# Mutating a nanobody against the sporulation protein YabP

The starting design is a nanobody (VHH) of 125 residues whose three binding loops, CDR1 to CDR3, rest against strands of the sporulation protein YabP from Halobacteroidaceae. Nothing here has been tested at the bench: the structures and all effects on binding are a model's predictions.

Target sequence: MEDNKEQKLTLSNREYLELTGVTEVINFTEDAILLESNLGNLTISGENLHVKHLDLENSQLVVTGYVTELKYNQEGKAENFIKRLFK

Starting design: QVQLVESGGGSVQAGGSLRLSCAASGNTSNLLALGWFRQGPGKEREGVASIATLSGKTYYTDSVKGRFTISQDNAKNTIYLQMNSLKPEDTAMYFCAGSPSARRSQIRPERYQYWGRGTQVTVSS

Backbone model:
Amino acid sequence: MEDNKEQKLTLSNREYLELTGVTEVINFTEDAILLESNLGNLTISGENLHVKHLDLENSQLVVTGYVTELKYNQEGKAENFIKRLFK
Amino acid sequence: QVQLVESGGGSVQAGGSLRLSCAASGNTSNLLALGWFRQGPGKEREGVASIATLSGKTYYTDSVKGRFTISQDNAKNTIYLQMNSLKPEDTAMYFCAGSPSARRSQIRPERYQYWGRGTQVTVSS
């Protein structure tokens, strides 16, 4: 698989999520899915979440269920905050 | 909670075949990988074969490639290990394991959260 920075996220009706660029599923429950992706770690939160399709060779994930939060956890935000305090 | 129950172990002469089964029950919808592991006398537990439950992609350790085949049923909560051309060095306790995580080439035991009690396979010369 090539290193690919491209990621596409499509959320339909808050019930059907398609995501490319997924490199690992860290943990999966009906309330939360923790992911590694080519653009950083991502948490999907919701209710009755199910993984409908997962193909790590093509970096594809499809999740169903009711989505309440999509959060990218990017390193560097805490670092940038600290830099502003110490300038 | 997930329960994994292995069956199909036994004794066989070298060159023979055995087929192991592992039935998963309980909250199995979160299992993204299932696999077979083994532990010989005085050795660490090692990965043998695994399957990504949604895609069907399989992985094997080098020592069993071409001889062992992992598969799953249509409901994806039972896996099998067909073991052909068995050798004395295949003698071990064989464990079924499952994981709510997924990555490529997932045959490392530390990646698995649920474990069966194991079934003994003994291959005599």
């Amino acid at each position: 698989m090539e290193d690919n920075k491209e990621q596409k996220l499509t959320l339909s009706n808050r019930e059907y999520l398609e995501l490319t660029g997924v490199t690992e599923v860290i943990n999966f429950t009906e309330d939360a899915i923790l992911l590694e992706s080519n653009l950083g770690n991502l948490t999907i939160s919701g209710e009755n979440l199910h993984v409908k399709h997962l193909d790590l060779e093509n970096s594809q994930l499809v999740v169903t269920g009711y989505v309440t939060e999509l959060k990218y956890n990017q390193e560097g935000k805490a670092e940038n905050f600290i830099k502003r305090l110490f300038k | 909670q997930v329960q994994l129950v292995e069956s199909g172990g036994g004794s066989v002469q070298a060159g023979g075949s055995l087929r192991l089964s592992c039935a998963a029950s309980g909250n199995t919808s979160n299992l993204l990988a299932l696999g077979w592991f083994r532990q010989g006398p005085g050795k660490e537990r090692e990965g043998v074969a695994s399957i990504a439950t949604l895609s069907g992609k399989t992985y094997y350790t080098d020592s069993v490639k071409g001889r062992f085949t992992i598969s799953q049923d249509n409901a994806k909560n039972t896996i099998y290990l067909q073991m052909n051309s068995l050798k004395p060095e295949d003698t071990a306790m064989y464990f079924c394991a499952g994981s709510p995580s997924a990555r490529r080439s997932q045959i490392r035991p530390e990646r698995y959260q649920y474990w069966g009690r194991g079934t003994q396979v003994t291959v005599s010369s």

Residues are numbered sequentially along each chain, not by an antibody scheme. CDR3 runs beside a target strand, where the binder's Pro100 and Ala102 form backbone hydrogen bonds with YabP's Phe28 and Val25. In CDR1, Asn30 and Leu32 lie against the target's Phe28, and Leu32 also meets Val25. In CDR2, Leu54 touches the target's Val51. Basic binder residues face acidic ones on YabP: Arg103 and Arg111 meet Glu24, while Lys57 and Arg104 meet Glu57.

Each trial mutates the parent sequence, meaning the best design so far, and is compared with it.

## Trial 1

What happens with lysine in place of Leu32, threonine in place of Lys57 and proline in place of Ser101?

Computed binding goes down, and the mutations are dropped. The variant cannot be placed reliably on the target. Lysine may be ill suited to YabP's nonpolar Val25 and Phe28, where leucine sits, but any of the three mutations could contribute.

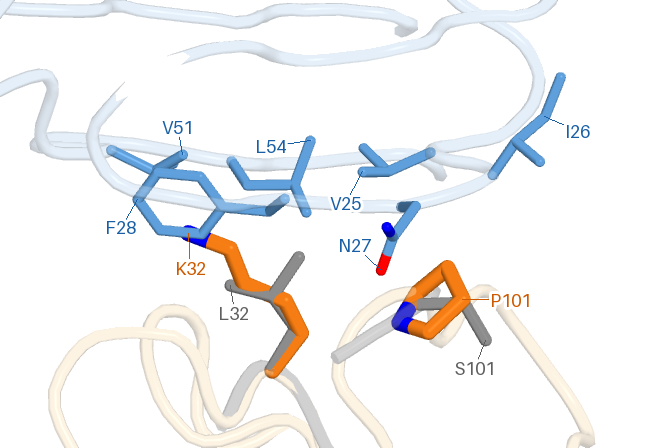
Lys32 and Pro101, overlaid on the parent's pose near target Val25, Ile26 and Phe28, with old side chains gray, new ones orange and target residues blue. Dashes in these pictures mark polar contacts in a single prediction; some don't hold up in repeat predictions, and the text doesn't count them.

## Trial 2

How does phenylalanine in place of Leu32 fare?

It underperforms in silico, so leucine stays. Leucine's fit against the target's Val25 and Phe28 gives way to an uncertain binding position. Both side chains are hydrophobic, which suggests that the ring's size or shape is the problem.

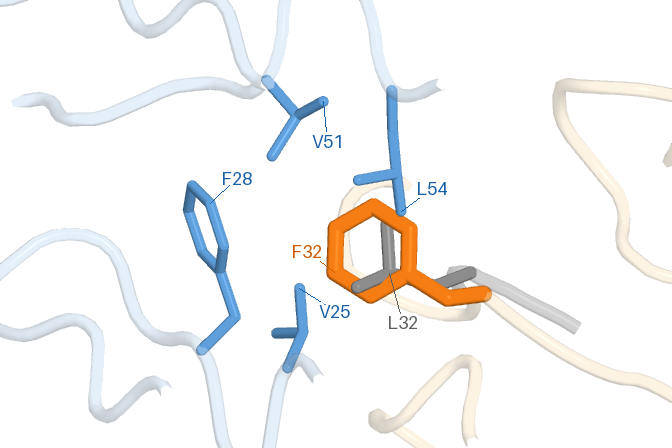
Phenylalanine in place of Leu32, near target Val25, Phe28 and Val51.

## Trial 3

What does isoleucine in place of Asn30 do?

The predicted effect is positive, and Ile30 joins the parent sequence. Old and new residues both touch the target's Phe28, but a hydrocarbon side chain probably suits that aromatic ring better than a polar amide does.

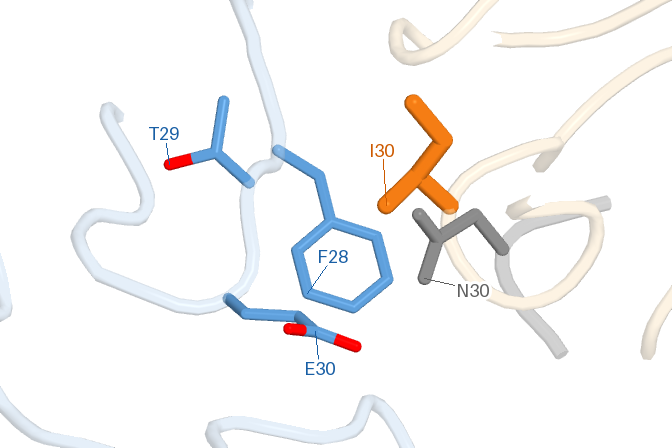
Isoleucine in place of Asn30, beside target Phe28, Thr29 and Glu30.

## Trial 4

What about isoleucine in place of Leu32?

Computed binding goes down sharply, and the parent sequence stands. Leu32 now touches the target's Val25, Phe28 and Val51, whereas the variant has no dependable placement. Isoleucine is the same size but branches closer to the backbone, so shape seems to matter here.

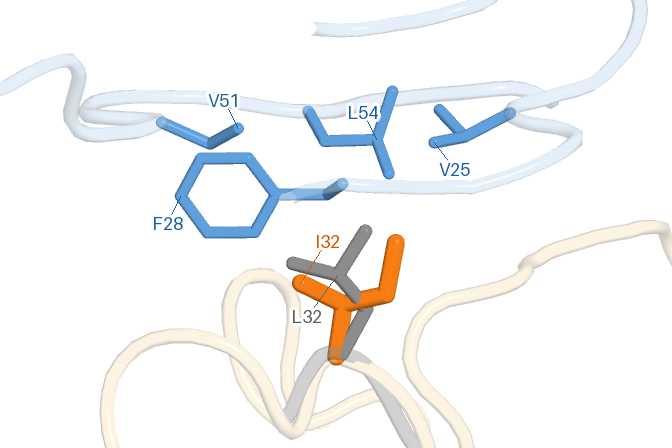
Isoleucine in place of Leu32, near target Val25, Phe28 and Val51.

## Trial 5

What comes of glutamine in place of Pro100 and phenylalanine in place of Tyr112?

The pair outperforms the parent sequence in silico, and both are kept. Gln100 preserves the backbone pairing with the target's Phe28 and adds a hydrogen bond from its side chain to that residue's backbone. Binder position 112 has no lasting target contact before or after. The new bond is a plausible cause, although neither mutation is tested alone.

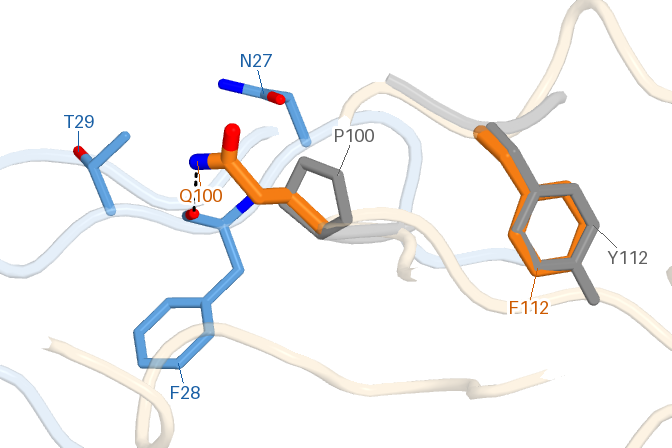
The new Gln100 and Phe112, with target Asn27, Phe28 and Thr29.

## Trial 6

What follows from asparagine in place of Ile30 and proline in place of Gln100?

The predicted effect is strongly negative, and neither reversion is kept. Asn30 still touches the target's Phe28, but proline cannot make glutamine's side-chain hydrogen bond. The binder's Ser101 also loses its bond to the backbone of target Ile26 and simply rests against that residue. Phe112, still present, does not make up for the two reversions.

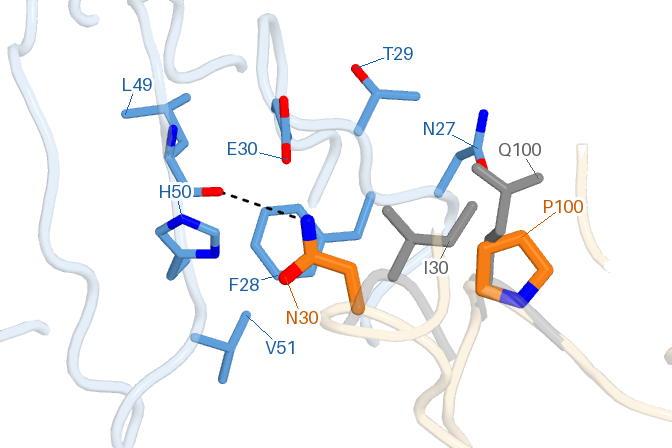
The restored Asn30 and Pro100, with target Asn27, Phe28, Glu30 and Val51.

## Trial 7

How does the design respond to aspartate in place of Ser101?

Computed binding falls steeply, so serine remains. Its hydroxyl bonds to the backbone of the target's Ile26, while the variant yields no trustworthy complex. Aspartate may fail because it cannot donate a hydrogen bond, or because it brings negative charge near the target's Glu24.

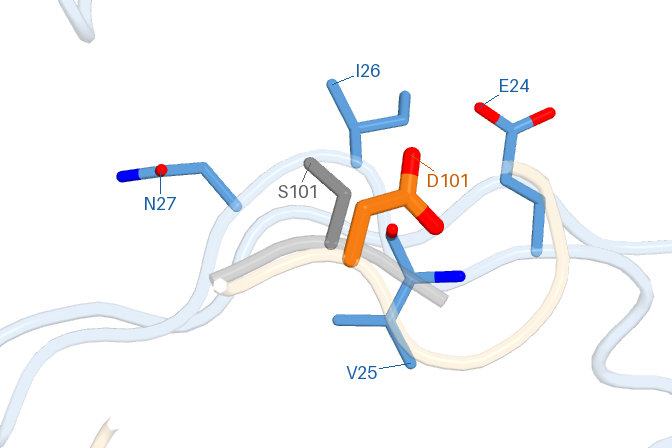
Aspartate in place of Ser101, overlaid on the parent's pose beside target Glu24 through Asn27.

## Trial 8

What is the effect of aspartate in place of Leu54, tyrosine in place of Ser55 and glutamate in place of Ser101?

This variant underperforms badly in silico and is set aside. Asp54 trades contact with the target's Val51 for contact with His53 and a bond to the backbone of target Leu54. Tyr55 lies against YabP's Leu54 and Asp55. Glu101 touches target Ile26 without serine's hydrogen bond, and the binder's Arg111 loses its salt bridge to Glu24. The losses apparently outweigh the gains, though no single mutation can be blamed.

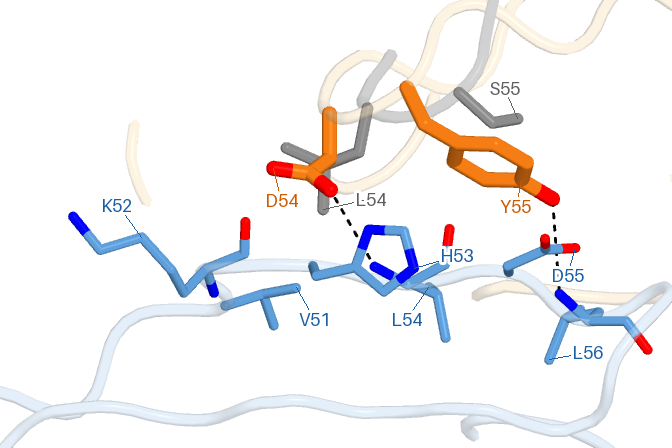
The binder's new Asp54 and Tyr55, along target Val51 through Leu56.

## Trial 9

Where does asparagine in place of Tyr59 leave the design?

Computed binding is about the same, and the parent sequence keeps tyrosine. Neither residue makes a consistent contact with the target, which fits the lack of effect.

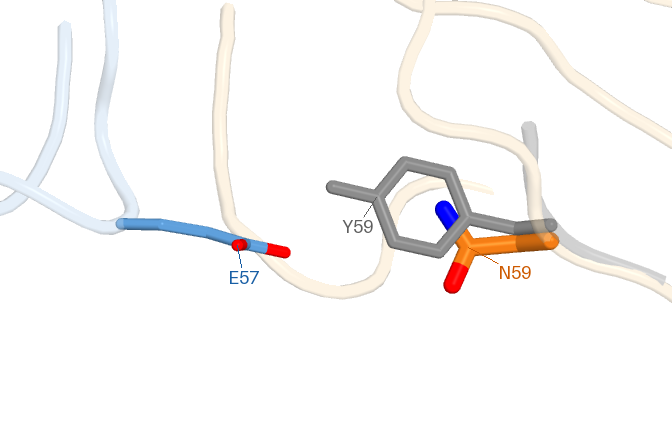
Asparagine in place of Tyr59, with target Glu57.

## Trial 10

What does isoleucine in place of Leu32 do in the present parent sequence?

Again the predicted effect is strongly negative, and leucine stays. This time the variant can be placed: Ile32 touches the target's Val25 and Phe28 but misses Val51. Leucine's advantage may lie in spanning the whole hydrophobic patch.

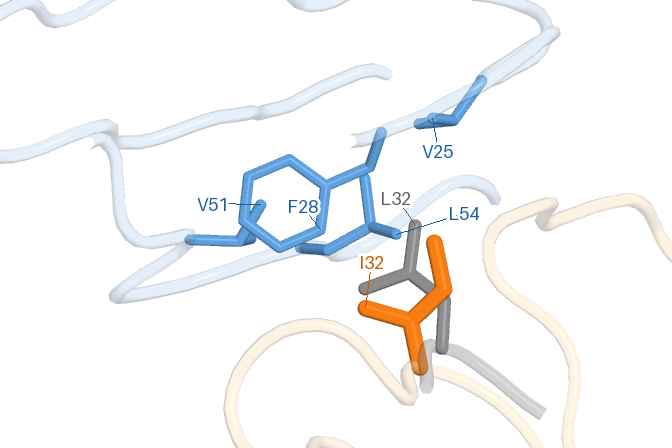
Isoleucine in place of Leu32, facing target Val25, Phe28, Val51 and Leu54.

## Trial 11

How does lysine in place of Ile30 compare?

It underperforms in silico and is not kept. Lysine still lies against the target's Phe28, and the binder's Lys57 gains contact with Glu57. As with asparagine, the likely explanation is that the ring prefers a fully nonpolar neighbor.

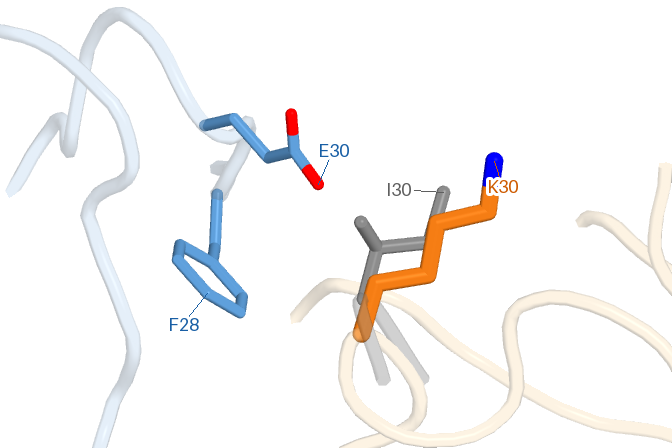
Lysine in place of Ile30, beside target Phe28 and Glu30.

## Trial 12

What results from tyrosine in place of Leu32 and proline in place of Ala102?

Computed binding goes far down, and both are discarded. No reliable arrangement of the complex emerges. Tyrosine may crowd leucine's site, and proline lacks the backbone NH that alanine can offer in pairing with the target's Val25. Either could be responsible.

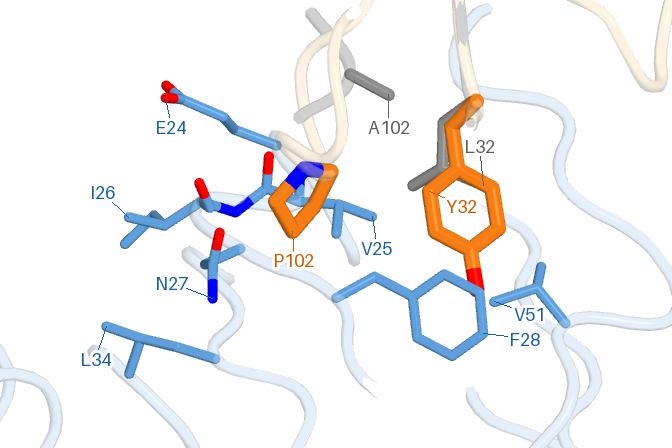
Tyr32 and Pro102, overlaid on the parent's pose near target Val25, Phe28 and Val51.

## Trial 13

And methionine in place of Leu32?

In silico it underperforms by a wide margin, leaving the parent sequence unchanged. Methionine reaches the target's Phe28 and Val51 but loses Val25, and a new hydrogen bond from binder Ser29 to target Glu30 does not compensate. Like isoleucine, it covers only part of the patch, which may explain the drop.

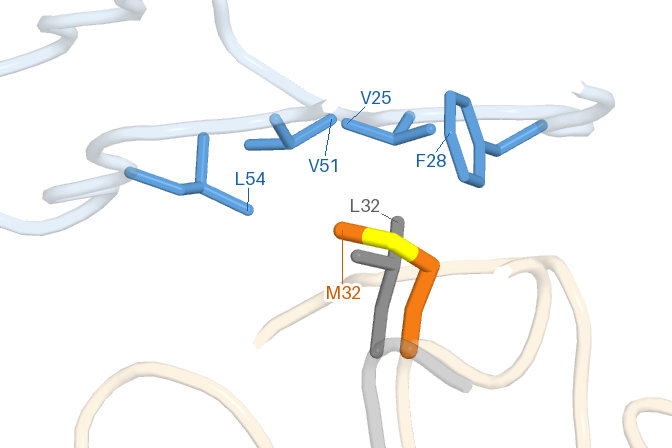
Methionine in place of Leu32, near target Val25, Phe28 and Val51.

## Trial 14

What happens with isoleucine in place of the binder's Leu54?

Computed binding goes up, and the mutation is carried forward. Isoleucine keeps the contact with the target's Val51 and adds one with His53, probably fitting this strand more fully. The same exchange that costs a contact at position 32 gains one here.

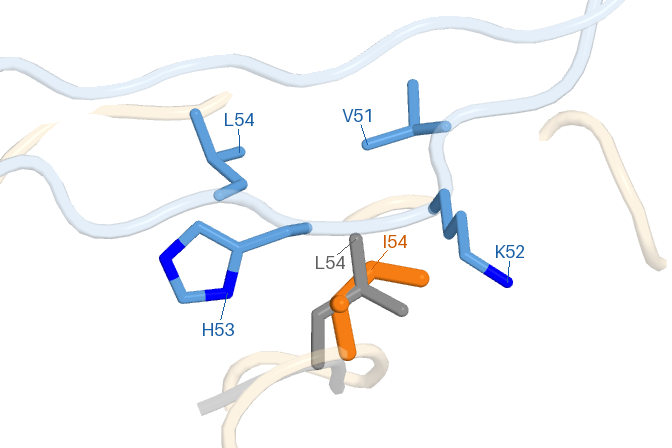
Isoleucine in place of binder Leu54, along target Val51 through Leu54.

## Trial 15

How do histidine in place of Asn27, histidine in place of Ile54 and glutamate in place of Arg111 act together?

Their predicted effect is positive, and all three enter the parent sequence. His27 rests on the target's Glu30 and hydrogen-bonds to it, where asparagine only grazes it. His54 still touches target Val51, now bonds to its backbone, and exchanges contact with His53 for the target's Leu54, which binder Leu32 also reaches.

Salt bridges are lost between binder position 111 and target Glu24, and between binder Lys57 and target Glu57. The histidines' contacts may outweigh those losses, but the individual contributions are unknown.

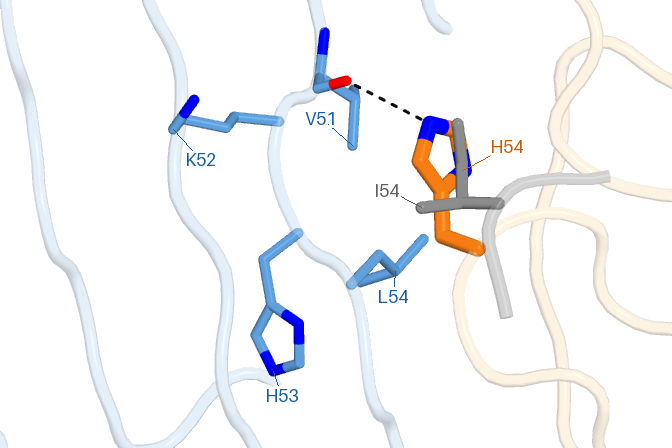
Histidine in place of Ile54, with target Val51, Lys52, His53 and Leu54.

## Trial 16

What comes of serine in place of Ile30, aspartate in place of Ser55 and proline in place of Arg103?

Computed binding drops heavily, and none is kept. In the parent sequence, Ile30 touches target Phe28, Ser55 touches target Asp55, and Arg103 forms a salt bridge with target Glu24. The variant's position is uncertain, so reduced hydrophobic contact, repulsion between aspartates and a missing salt bridge are only possible causes.

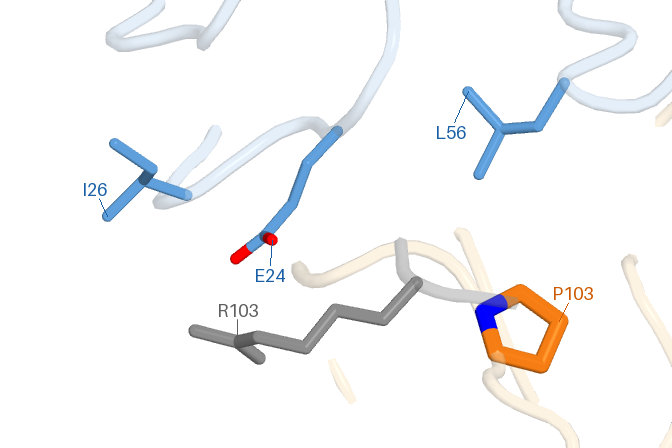
Proline in place of Arg103, overlaid on the parent's pose near target Glu24, Ile26 and Leu56.

## Trial 17

How does tyrosine in place of Gln100 fare?

The predicted effect is negative, so glutamine stays. Tyrosine keeps the backbone pairing with target Phe28 and leans on Asn27, but glutamine's side-chain bond is gone. Elsewhere, binder Tyr59 gains a hydrogen bond to target Glu57, while binder His54 loses its bond to Val51 and Arg103 its salt bridge to Glu24. The cost may therefore be spread across the interface.

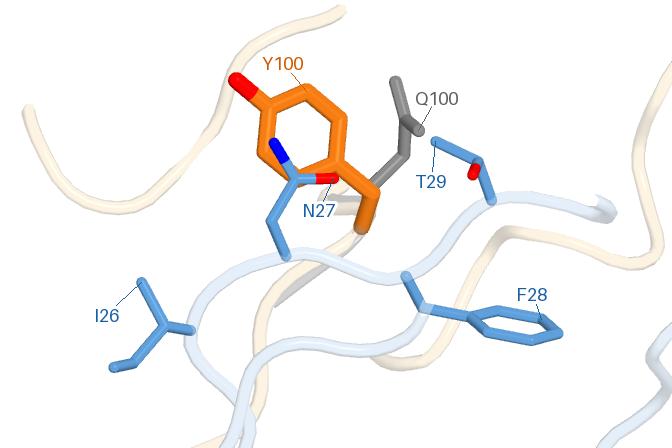
Tyrosine in place of Gln100, beside target Ile26 through Thr29.

## Trial 18

What about isoleucine in place of Leu32, aspartate in place of Ser55 and glycine in place of Arg103?

The combination greatly underperforms in silico and is dropped. With no reliable model of the variant's complex, the parent's contacts offer the clues: Leu32 spans the target's Val25, Phe28, Val51 and Leu54, Ser55 meets Asp55, and Arg103 pairs with Glu24. Ile32 alone is damaging in earlier trials, so the other mutations' share is unclear.

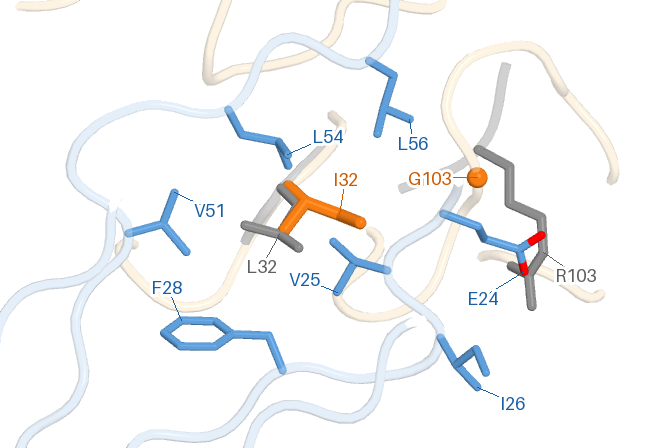
Ile32 and Gly103, overlaid on the parent's pose near target Glu24, Val25, Phe28 and Val51.

## What does YabP want from a binder?

The best design comes from trial 15, and its computed binding is far above that of the starting design. It differs from the start by His27, Ile30, His54, Gln100, Glu111 and Phe112, and its interface is predicted with confidence.

Final design: QVQLVESGGGSVQAGGSLRLSCAASGHTSILLALGWFRQGPGKEREGVASIATHSGKTYYTDSVKGRFTISQDNAKNTIYLQMNSLKPEDTAMYFCAGSQSARRSQIRPEEFQYWGRGTQVTVSS

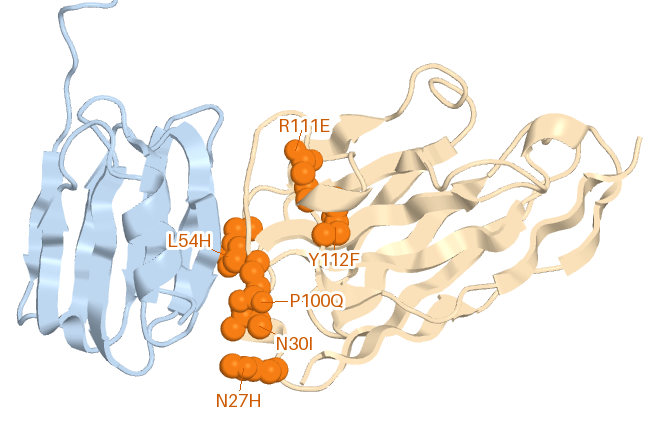
The whole final complex, with the target pale blue, the binder pale orange and side chains that differ from the start as orange spheres.

The predictions favor a closely fitted hydrophobic center. Leucine at binder position 32 covers the target's Val25, Phe28, Val51 and Leu54, and isoleucine at position 30 suits Phe28 better than asparagine or lysine does.

They also favor hydrogen bonds to the target's backbone, made by the binder's Gln100, Ser101 and Ala102 with Phe28, Ile26 and Val25 respectively. At binder position 54, the favored designs stay against target Val51, using isoleucine or, alongside other mutations, histidine. Around this center, the binder's His27, Arg103 and Arg104 meet YabP's Glu30, Glu24 and Glu57, though none of these positions is tested alone.

The predictions argue against aromatic residues, isoleucine or methionine at position 32, tyrosine at 100 and aspartate at 101. Prolines at 101 to 103 and aspartates at 54 or 55 also warrant caution, although they appear only in combinations that lower computed binding.